# Side-chain changes in a minibinder against a DUF2383 protein

The target was a DUF2383 domain-containing protein from Gemmatimonadota, or possibly one domain of it. Its site was mostly helical, combining hydrophobic side chains and exposed alanines with several acidic residues.

Target sequence: MTSAVQDVKSRIDAIEQSYEFFLAYAAQGLTTDEGAKSGADLRDFLAKMEGALDGLAEAVEEAVGPAEPEAPWREMVDVVRADAGAALAAIRLVSAQAGVSSRLIDNLNANIHLRALLTDLFLVDELVG

Starting 68-residue minibinder: QSMSDPTPEGIELFRKALIEAKKRNGNRETVKANLAIVFKILERRLIKKGLSLEPLEEIDKELKAMDQ

Backbone model:
């Protein structure tokens, strides 16, 4: 496994772990993350998600390299770029809020771009490396 | 302790999170989509480690019983 492939797999793991935390956080009924036990963890997972999404398509492109089939991979990298970029915008908007309620995270979890990215990455994880 | 870990402790955390999310959001289509994604993540990790899928089958039965 190359370091580029390891980077992609690590980013996928981070995205999945963060999403699973968001699902749990949405269930807690919190009106804000401020002062809540899980609130510091929420901010850590938002940052982890942002870091994993930022540059994700480029990381996939590097890990694939000149591998065959070239055109389908190029198209898939473009799909990842679009979905990750849209998901990143949602994450950054949520992270910018002074208080992050369970309801706000529930709405984040419903975001179609975030969910589409997760399913894109099932294919990438299976095929890369 | 991560709920995405394919260990008994991780799986129990995952089960609790899924059941609570389903209780709060019911049978909304987005909740079903979210649960399907999380199930698939854990299924893939169990398969990669050569572990039994029985714990996920039990969780699925429990979630379906909540749909009654």
């Amino acid at each position: 496994m190359t370091s580029a492939v390891q980077d992609v797999k690590s980013r996928i793991d981070a995205i999945e772990q963060s999403y699973e935390f968001f699902l749990a956080y949405a269930a807690q009924g919190l009106t804000t993350d401020e002062g809540a036990k899980s609130g510091a963890d929420l901010r850590d997972f938002l940052a982890k998600m942002e870091g994993a999404l930022d540059g994700l398509a480029e990381a996939v492109e590097e890990a694939v390299g000149p591998a065959e089939p070239e055109a389908p991979w190029r198209e898939m990298v473009d799909v990842v770029r679009a979905d990750a970029g849209a998901a990143l915008a949602a994450i950054r908007l949520v992270s910018a809020q002074a208080g992050v309620s369970s309801r706000l995270i529930d709405n984040l979890n419903a975001n179609i771009h975030l969910r589409a990215l997760l399913t894109d990455l099932f294919l990438v994880d299976e095929l890369v490396g | 302790q991560s709920m995405s870990d394919p260990t008994p402790e991780g799986i129990e955390l995952f089960r609790k999170a899924l059941i609570e999310a389903k209780k709060r959001n019911g049978n909304r289509e987005t909740v079903k989509a979210n649960l399907a994604i999380v199930f698939k993540i854990l299924e893939r990790r169990l398969i990669k480690k050569g572990l039994s899928l029985e714990p996920l089958e039990e969780i699925d039965k429990e979630l379906k019983a909540m749909d009654q």

All structures and binding effects described here were computed, not measured. Residues belong to the binder unless assigned to the target. Initially, binder helix 1 lay against target A24 and A27, while helix 2 ran from target A110 past target Y19 and F122 to an acidic patch.

## The helical contact face

In trial 1, the predicted effect of I41V+R44D on binding was a decrease. I41 had rested against target E16 and F122, and R44 had formed salt bridges with target E16 and D125. The variant could not be placed reliably on the target. Aspartate would probably be repelled there, although the shorter valine may also have contributed.

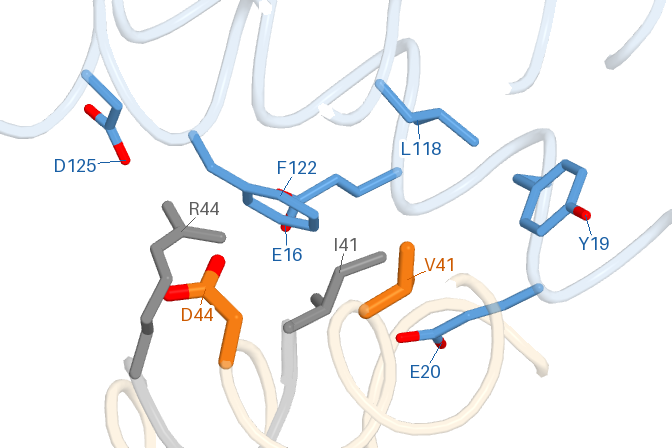
I41V+R44D near target E16, F122 and D125, with old side chains in gray, new ones in orange and target residues in blue. Only one of the repeated predictions is pictured each time, with dashes for its possible hydrogen bonds; only those that persist from model to model count as bonds in the text.

The binder bearing E20N+R44Y (trial 2) was predicted to hold the target far less well than the running best, still the starting design. Binder E20 had touched target A27, and no dependable complex emerged after the changes. Tyrosine cannot replace the salt bridges of R44, a plausible cost that could not be separated from that of E20N.

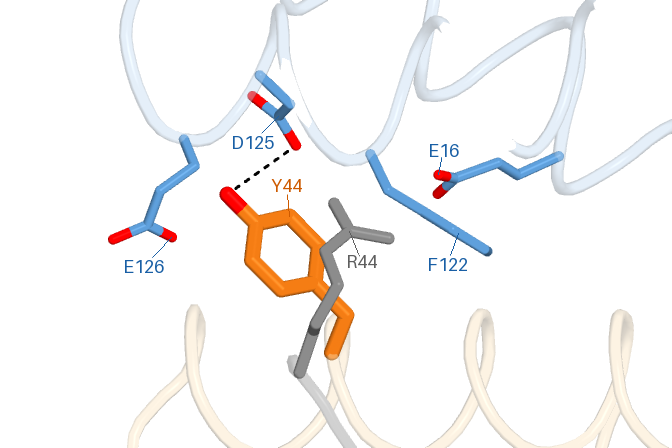
R44Y near target E16, F122, D125 and E126.

Once A17G+I41W was introduced in trial 3, predicted binding became much weaker. The binder's placement was again uncertain. Glycine removed the methyl group that had met target A24 and may have destabilized helix 1, while tryptophan may have been too large for the space by target E16 and F122.

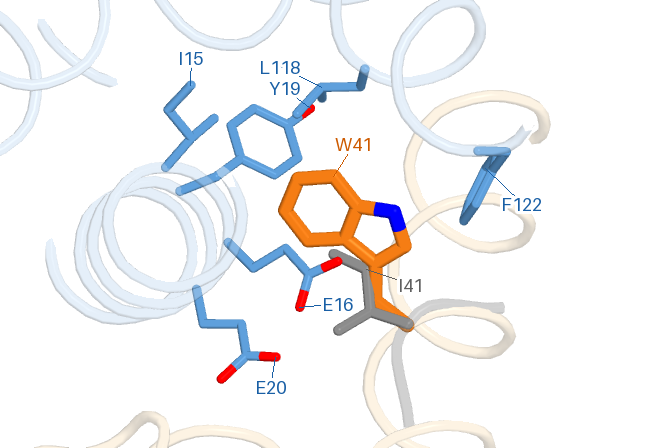
I41W among target E16, Y19, L118 and F122.

In trial 4, A17Q+K48H had essentially no effect on predicted binding. Q17 still touched target A24, suggesting room for a longer side chain. H48 lost the lysine's salt bridge to target D125 but also its proximity to the like-charged target K9, and these effects may have cancelled.

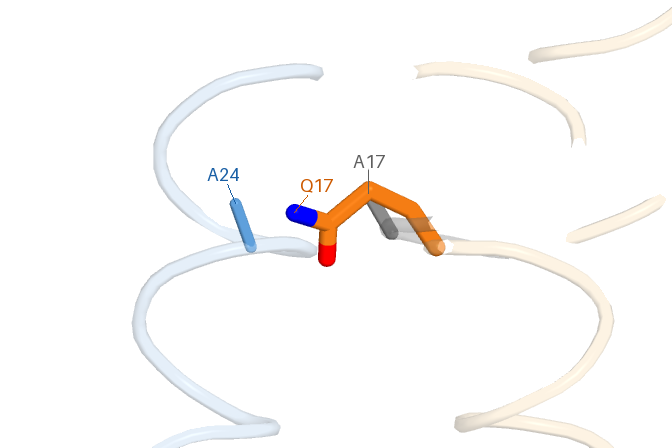
A17Q beside target A24.

For L18H+I37Y (trial 5), the computed result was a drop in binding. L18 had made no lasting target contact, whereas I37 had nestled among target Y19, R115 and L118. Without a reliable complex, crowding by tyrosine and disturbance of the binder's fold by histidine both remained possible.

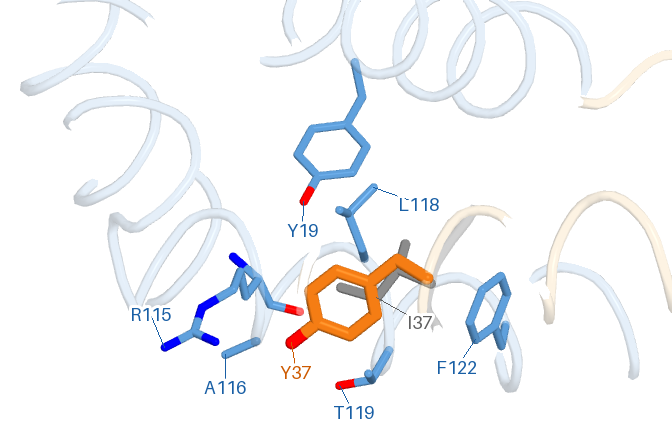
I37Y among target Y19, R115, L118 and F122.

The binder carrying E20K+N34D (trial 6) was predicted to bind about as well as the running best, so the starting design was retained. K20 preserved the contact with target A27. D34 kept the asparagine's hydrogen bond to target Y19 and gained a salt bridge to target R115, a benefit perhaps offset by repulsion from target D106.

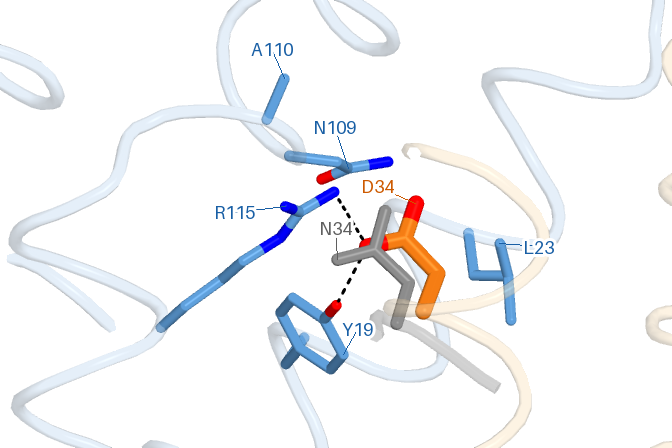
N34D near target Y19, L23 and R115.

## Helix 2 and its surroundings

With T30D in place (trial 7), the design became a much tighter binder in the prediction and took over as the running best. Aspartate touched target A110, as threonine had. Further along, V38 and I41 gained contact with target E20, and R45 hydrogen-bonded to the backbone of target D13. Aspartate often stabilizes the beginning of a helix, so it may have helped seat helix 2, but its own contacts did not explain the gain.

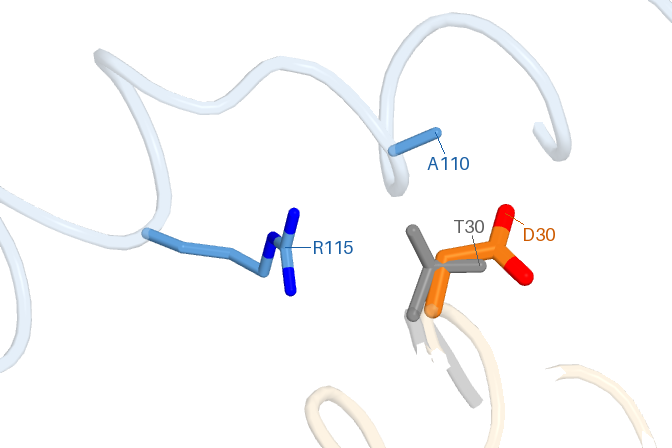
T30D beside target A110 and R115.

L42Q (trial 8) weakened predicted binding. Leucine had only grazed target E20, whereas glutamine hydrogen-bonded to it. However, A21 lost contact with target L23, and R45 lost its bond to the target backbone. The new hydrogen bond may not have repaid the loss of a hydrophobic side chain supporting the binder's helices.

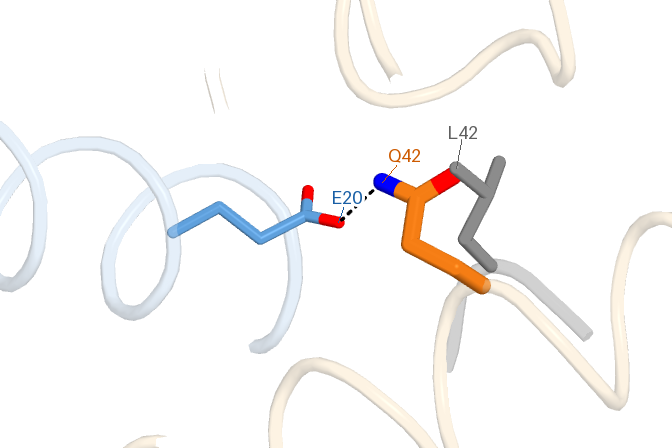
L42Q beside target E20.

The predicted effect of M3P+N34D (trial 9) was a large decrease in binding. Proline kept the methionine's contact with target E20 but not with target A24. D34 again bonded to target Y19 and R115, but lacked the asparagine's contact with target N109. Either the stiffened loop or a new negative charge close to D30 could have been responsible.

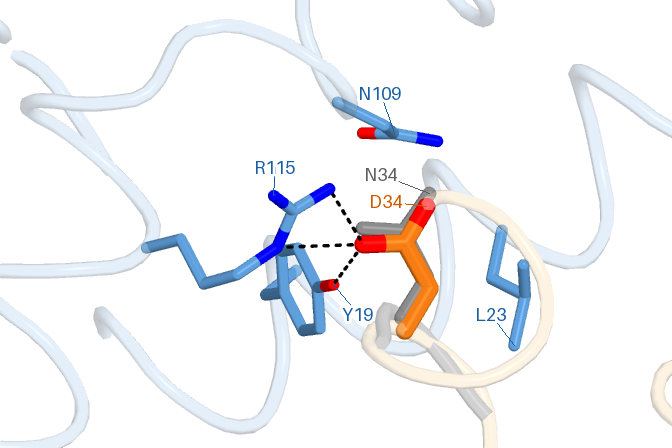
N34D among target Y19, L23, N109 and R115.

The binder bearing E20K+V31F (trial 10) was predicted to hold the target better than the running best, and both changes were carried forward. Position 20 still touched target A27, and neither residue at position 31 made a persistent target contact. Elsewhere, L18 reached target L23, and R24 bonded to the backbone of target A26 and replaced R28 as the salt-bridge partner of target D106. The benefit therefore seemed indirect and could not be assigned to either change.

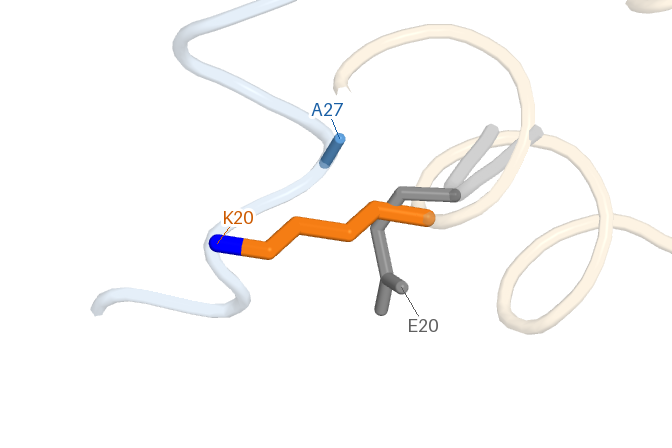
Binder E20K beside target A27.

## Contacts with the target's acidic residues

Once A21R+K48Q was introduced in trial 11, modelled binding became far weaker. A21 had touched target L23, whereas arginine reached target A27 and paired with target D106. Q48 gave up the salt bridge to target D125. Because losing that bridge had been tolerated in trial 4, the bulk of R21 was a reasonable but unconfirmed suspect.

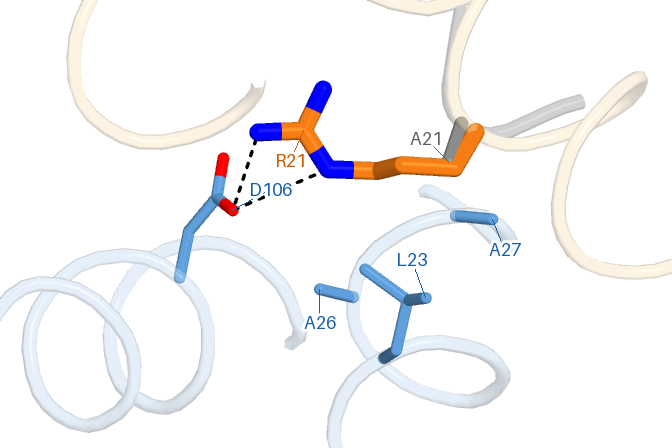
A21R near target L23, A26, A27 and D106.

R45Y (trial 12) greatly weakened predicted binding. Arginine had formed salt bridges with target D13, E16 and E20, while tyrosine found no stable partner. As the only change, it gave good evidence that this acidic cluster favored a long, positively charged side chain.

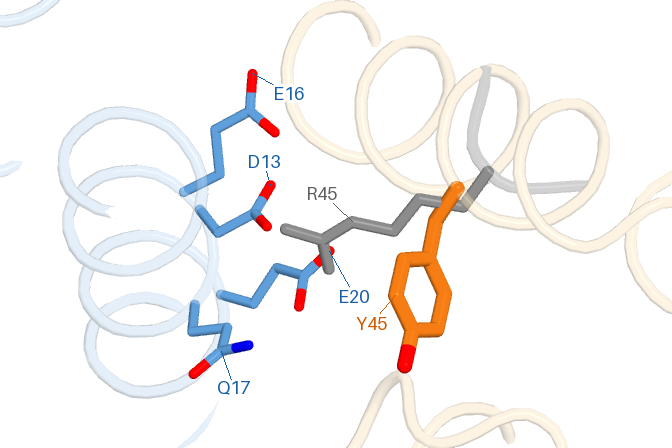
R45Y facing target D13, E16, Q17 and E20.

For S4L (trial 13), the computed result was a decline in binding. Serine had hydrogen-bonded to target E20 from the binder's opening loop. Leucine merely lay against target Q17 and E20, and R45 lost its salt bridge to the latter. A small hydroxyl-bearing side chain apparently suited this carboxylate better than a hydrocarbon did.

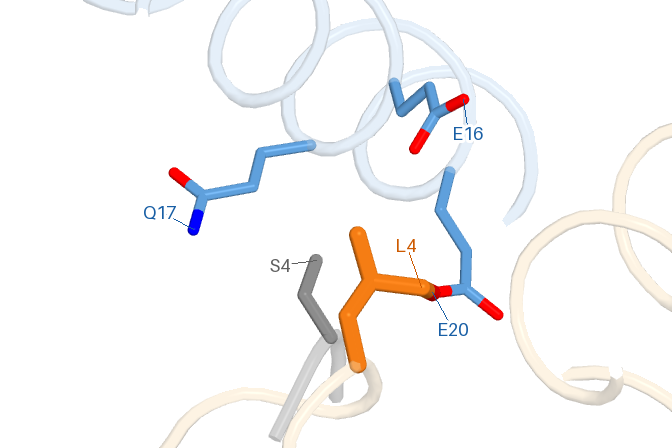
S4L near target E16, Q17 and E20.

## Around the turn and along helix 2

The binder carrying D30N+K40Q (trial 14) was predicted to bind far less well than the running best. N30 still touched target A110 and Q40 still touched target F122, but R24 and R44 lost salt bridges to target D106 and E16, respectively. Both changes removed a charge, and their effects could not be separated.

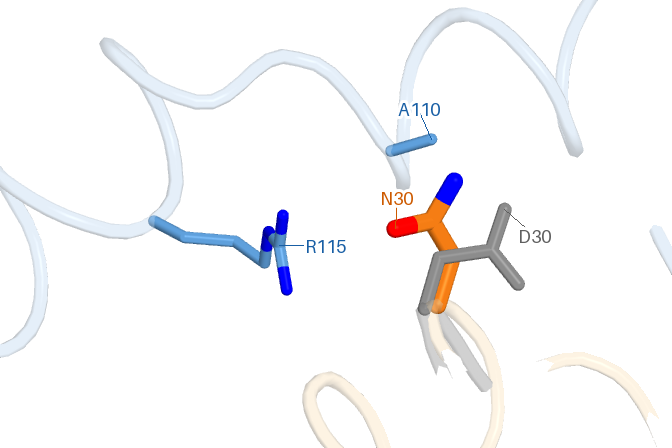
D30N beside target A110 and R115.

With D30L alone (trial 15), the design became a weaker binder in the prediction. Leucine only brushed target A110, and N34 no longer packed against target Y19. Aspartate had thus outranked both threonine and leucine, consistent with a role for its charge at the start of the helix.

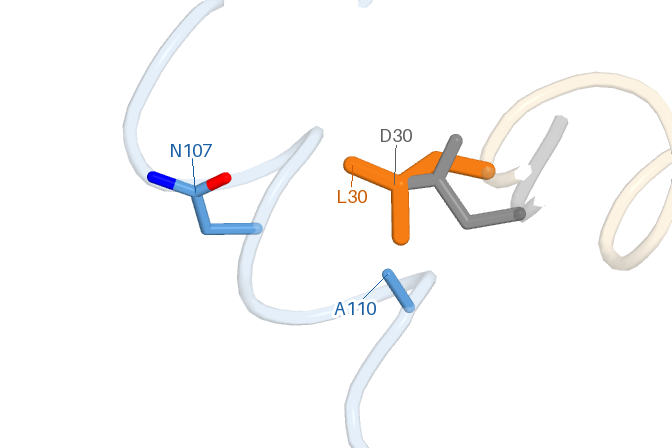
D30L beside target N107 and A110.

D30M+I37E (trial 16) sharply weakened predicted binding, and no trustworthy complex was obtained. Besides removing the aspartate by target A110, the pair put a carboxylate where isoleucine had met target Y19, R115 and L118. Burying that charge was probably costly despite the nearby target arginine.

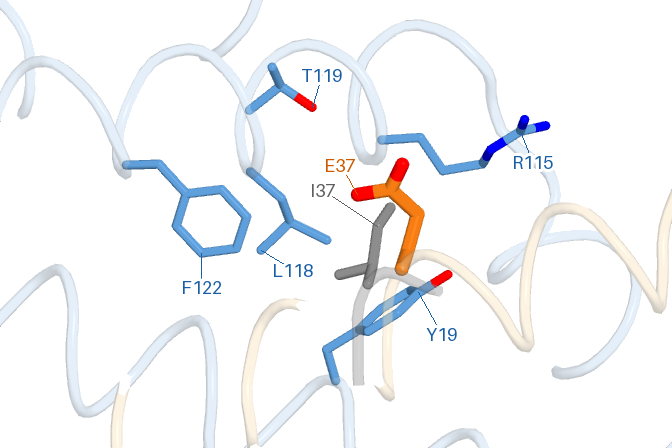
I37E among target Y19, R115, L118 and F122.

The predicted effect of N25F (trial 17) was an increase in binding, and the change was kept. Asparagine had scarcely reached target D106, whereas phenylalanine lay against target A26, A27 and D106. R28 regained its salt bridge to target D106, and F31 replaced L18 and A21 against target L23. Covering the small alanines with a broad ring probably outweighed the closer approach of D30 to the like-charged target D106.

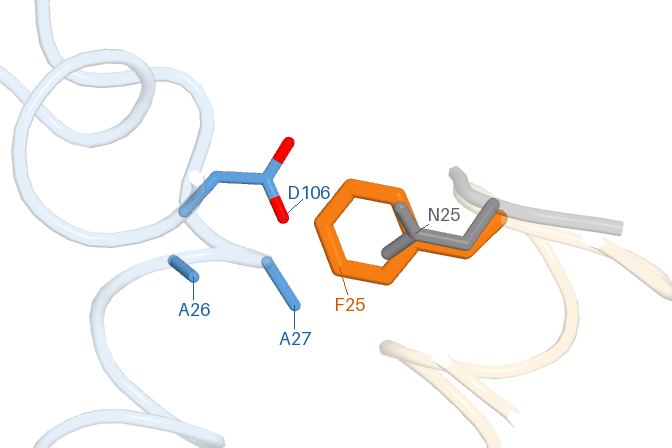
N25F near target A26, A27 and D106.

## The interface as a whole

The best design overall carried E20K+N25F+T30D+V31F. It was predicted to bind far better than the starting design, and its interface was modelled with confidence.

Final sequence: QSMSDPTPEGIELFRKALIKAKKRFGNREDFKANLAIVFKILERRLIKKGLSLEPLEEIDKELKAMDQ

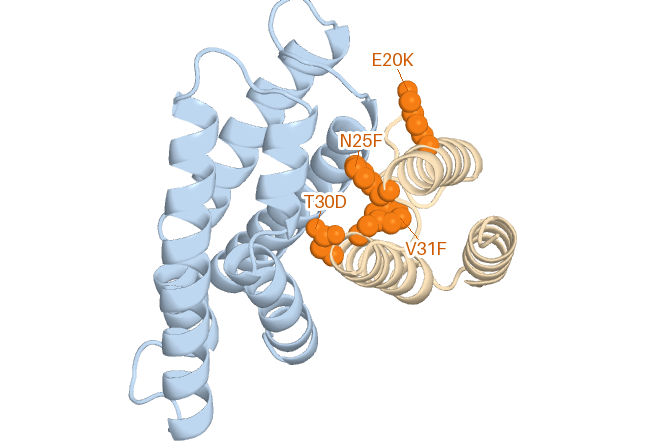
The final complex, with the target in pale blue, the binder in pale orange and side chains that differ from the start as orange spheres.

The predictions favored a helix presenting medium-sized aliphatic side chains, I37, V38 and I41, to the surface around target Y19, L118 and F122, with N34 hydrogen-bonding to target Y19. Opposite target E16, E20 and D125, they favored arginine at position 45 and probably 44, supported by a small hydrogen-bond donor at position 4. Near the turn, they preferred aspartate at position 30 and an aromatic ring at position 25. K20 and F31 were supported only as a pair.

The predictions disfavored tyrosine at position 45, leucine at position 4 or 30, and glutamine at position 42. Paired changes also argued, less directly, against bulky aromatics at position 37 or 41, acids at position 37 or 44, and arginine at position 21. An added hydrogen bond or salt bridge did not reliably improve predicted binding, particularly where existing packing was lost.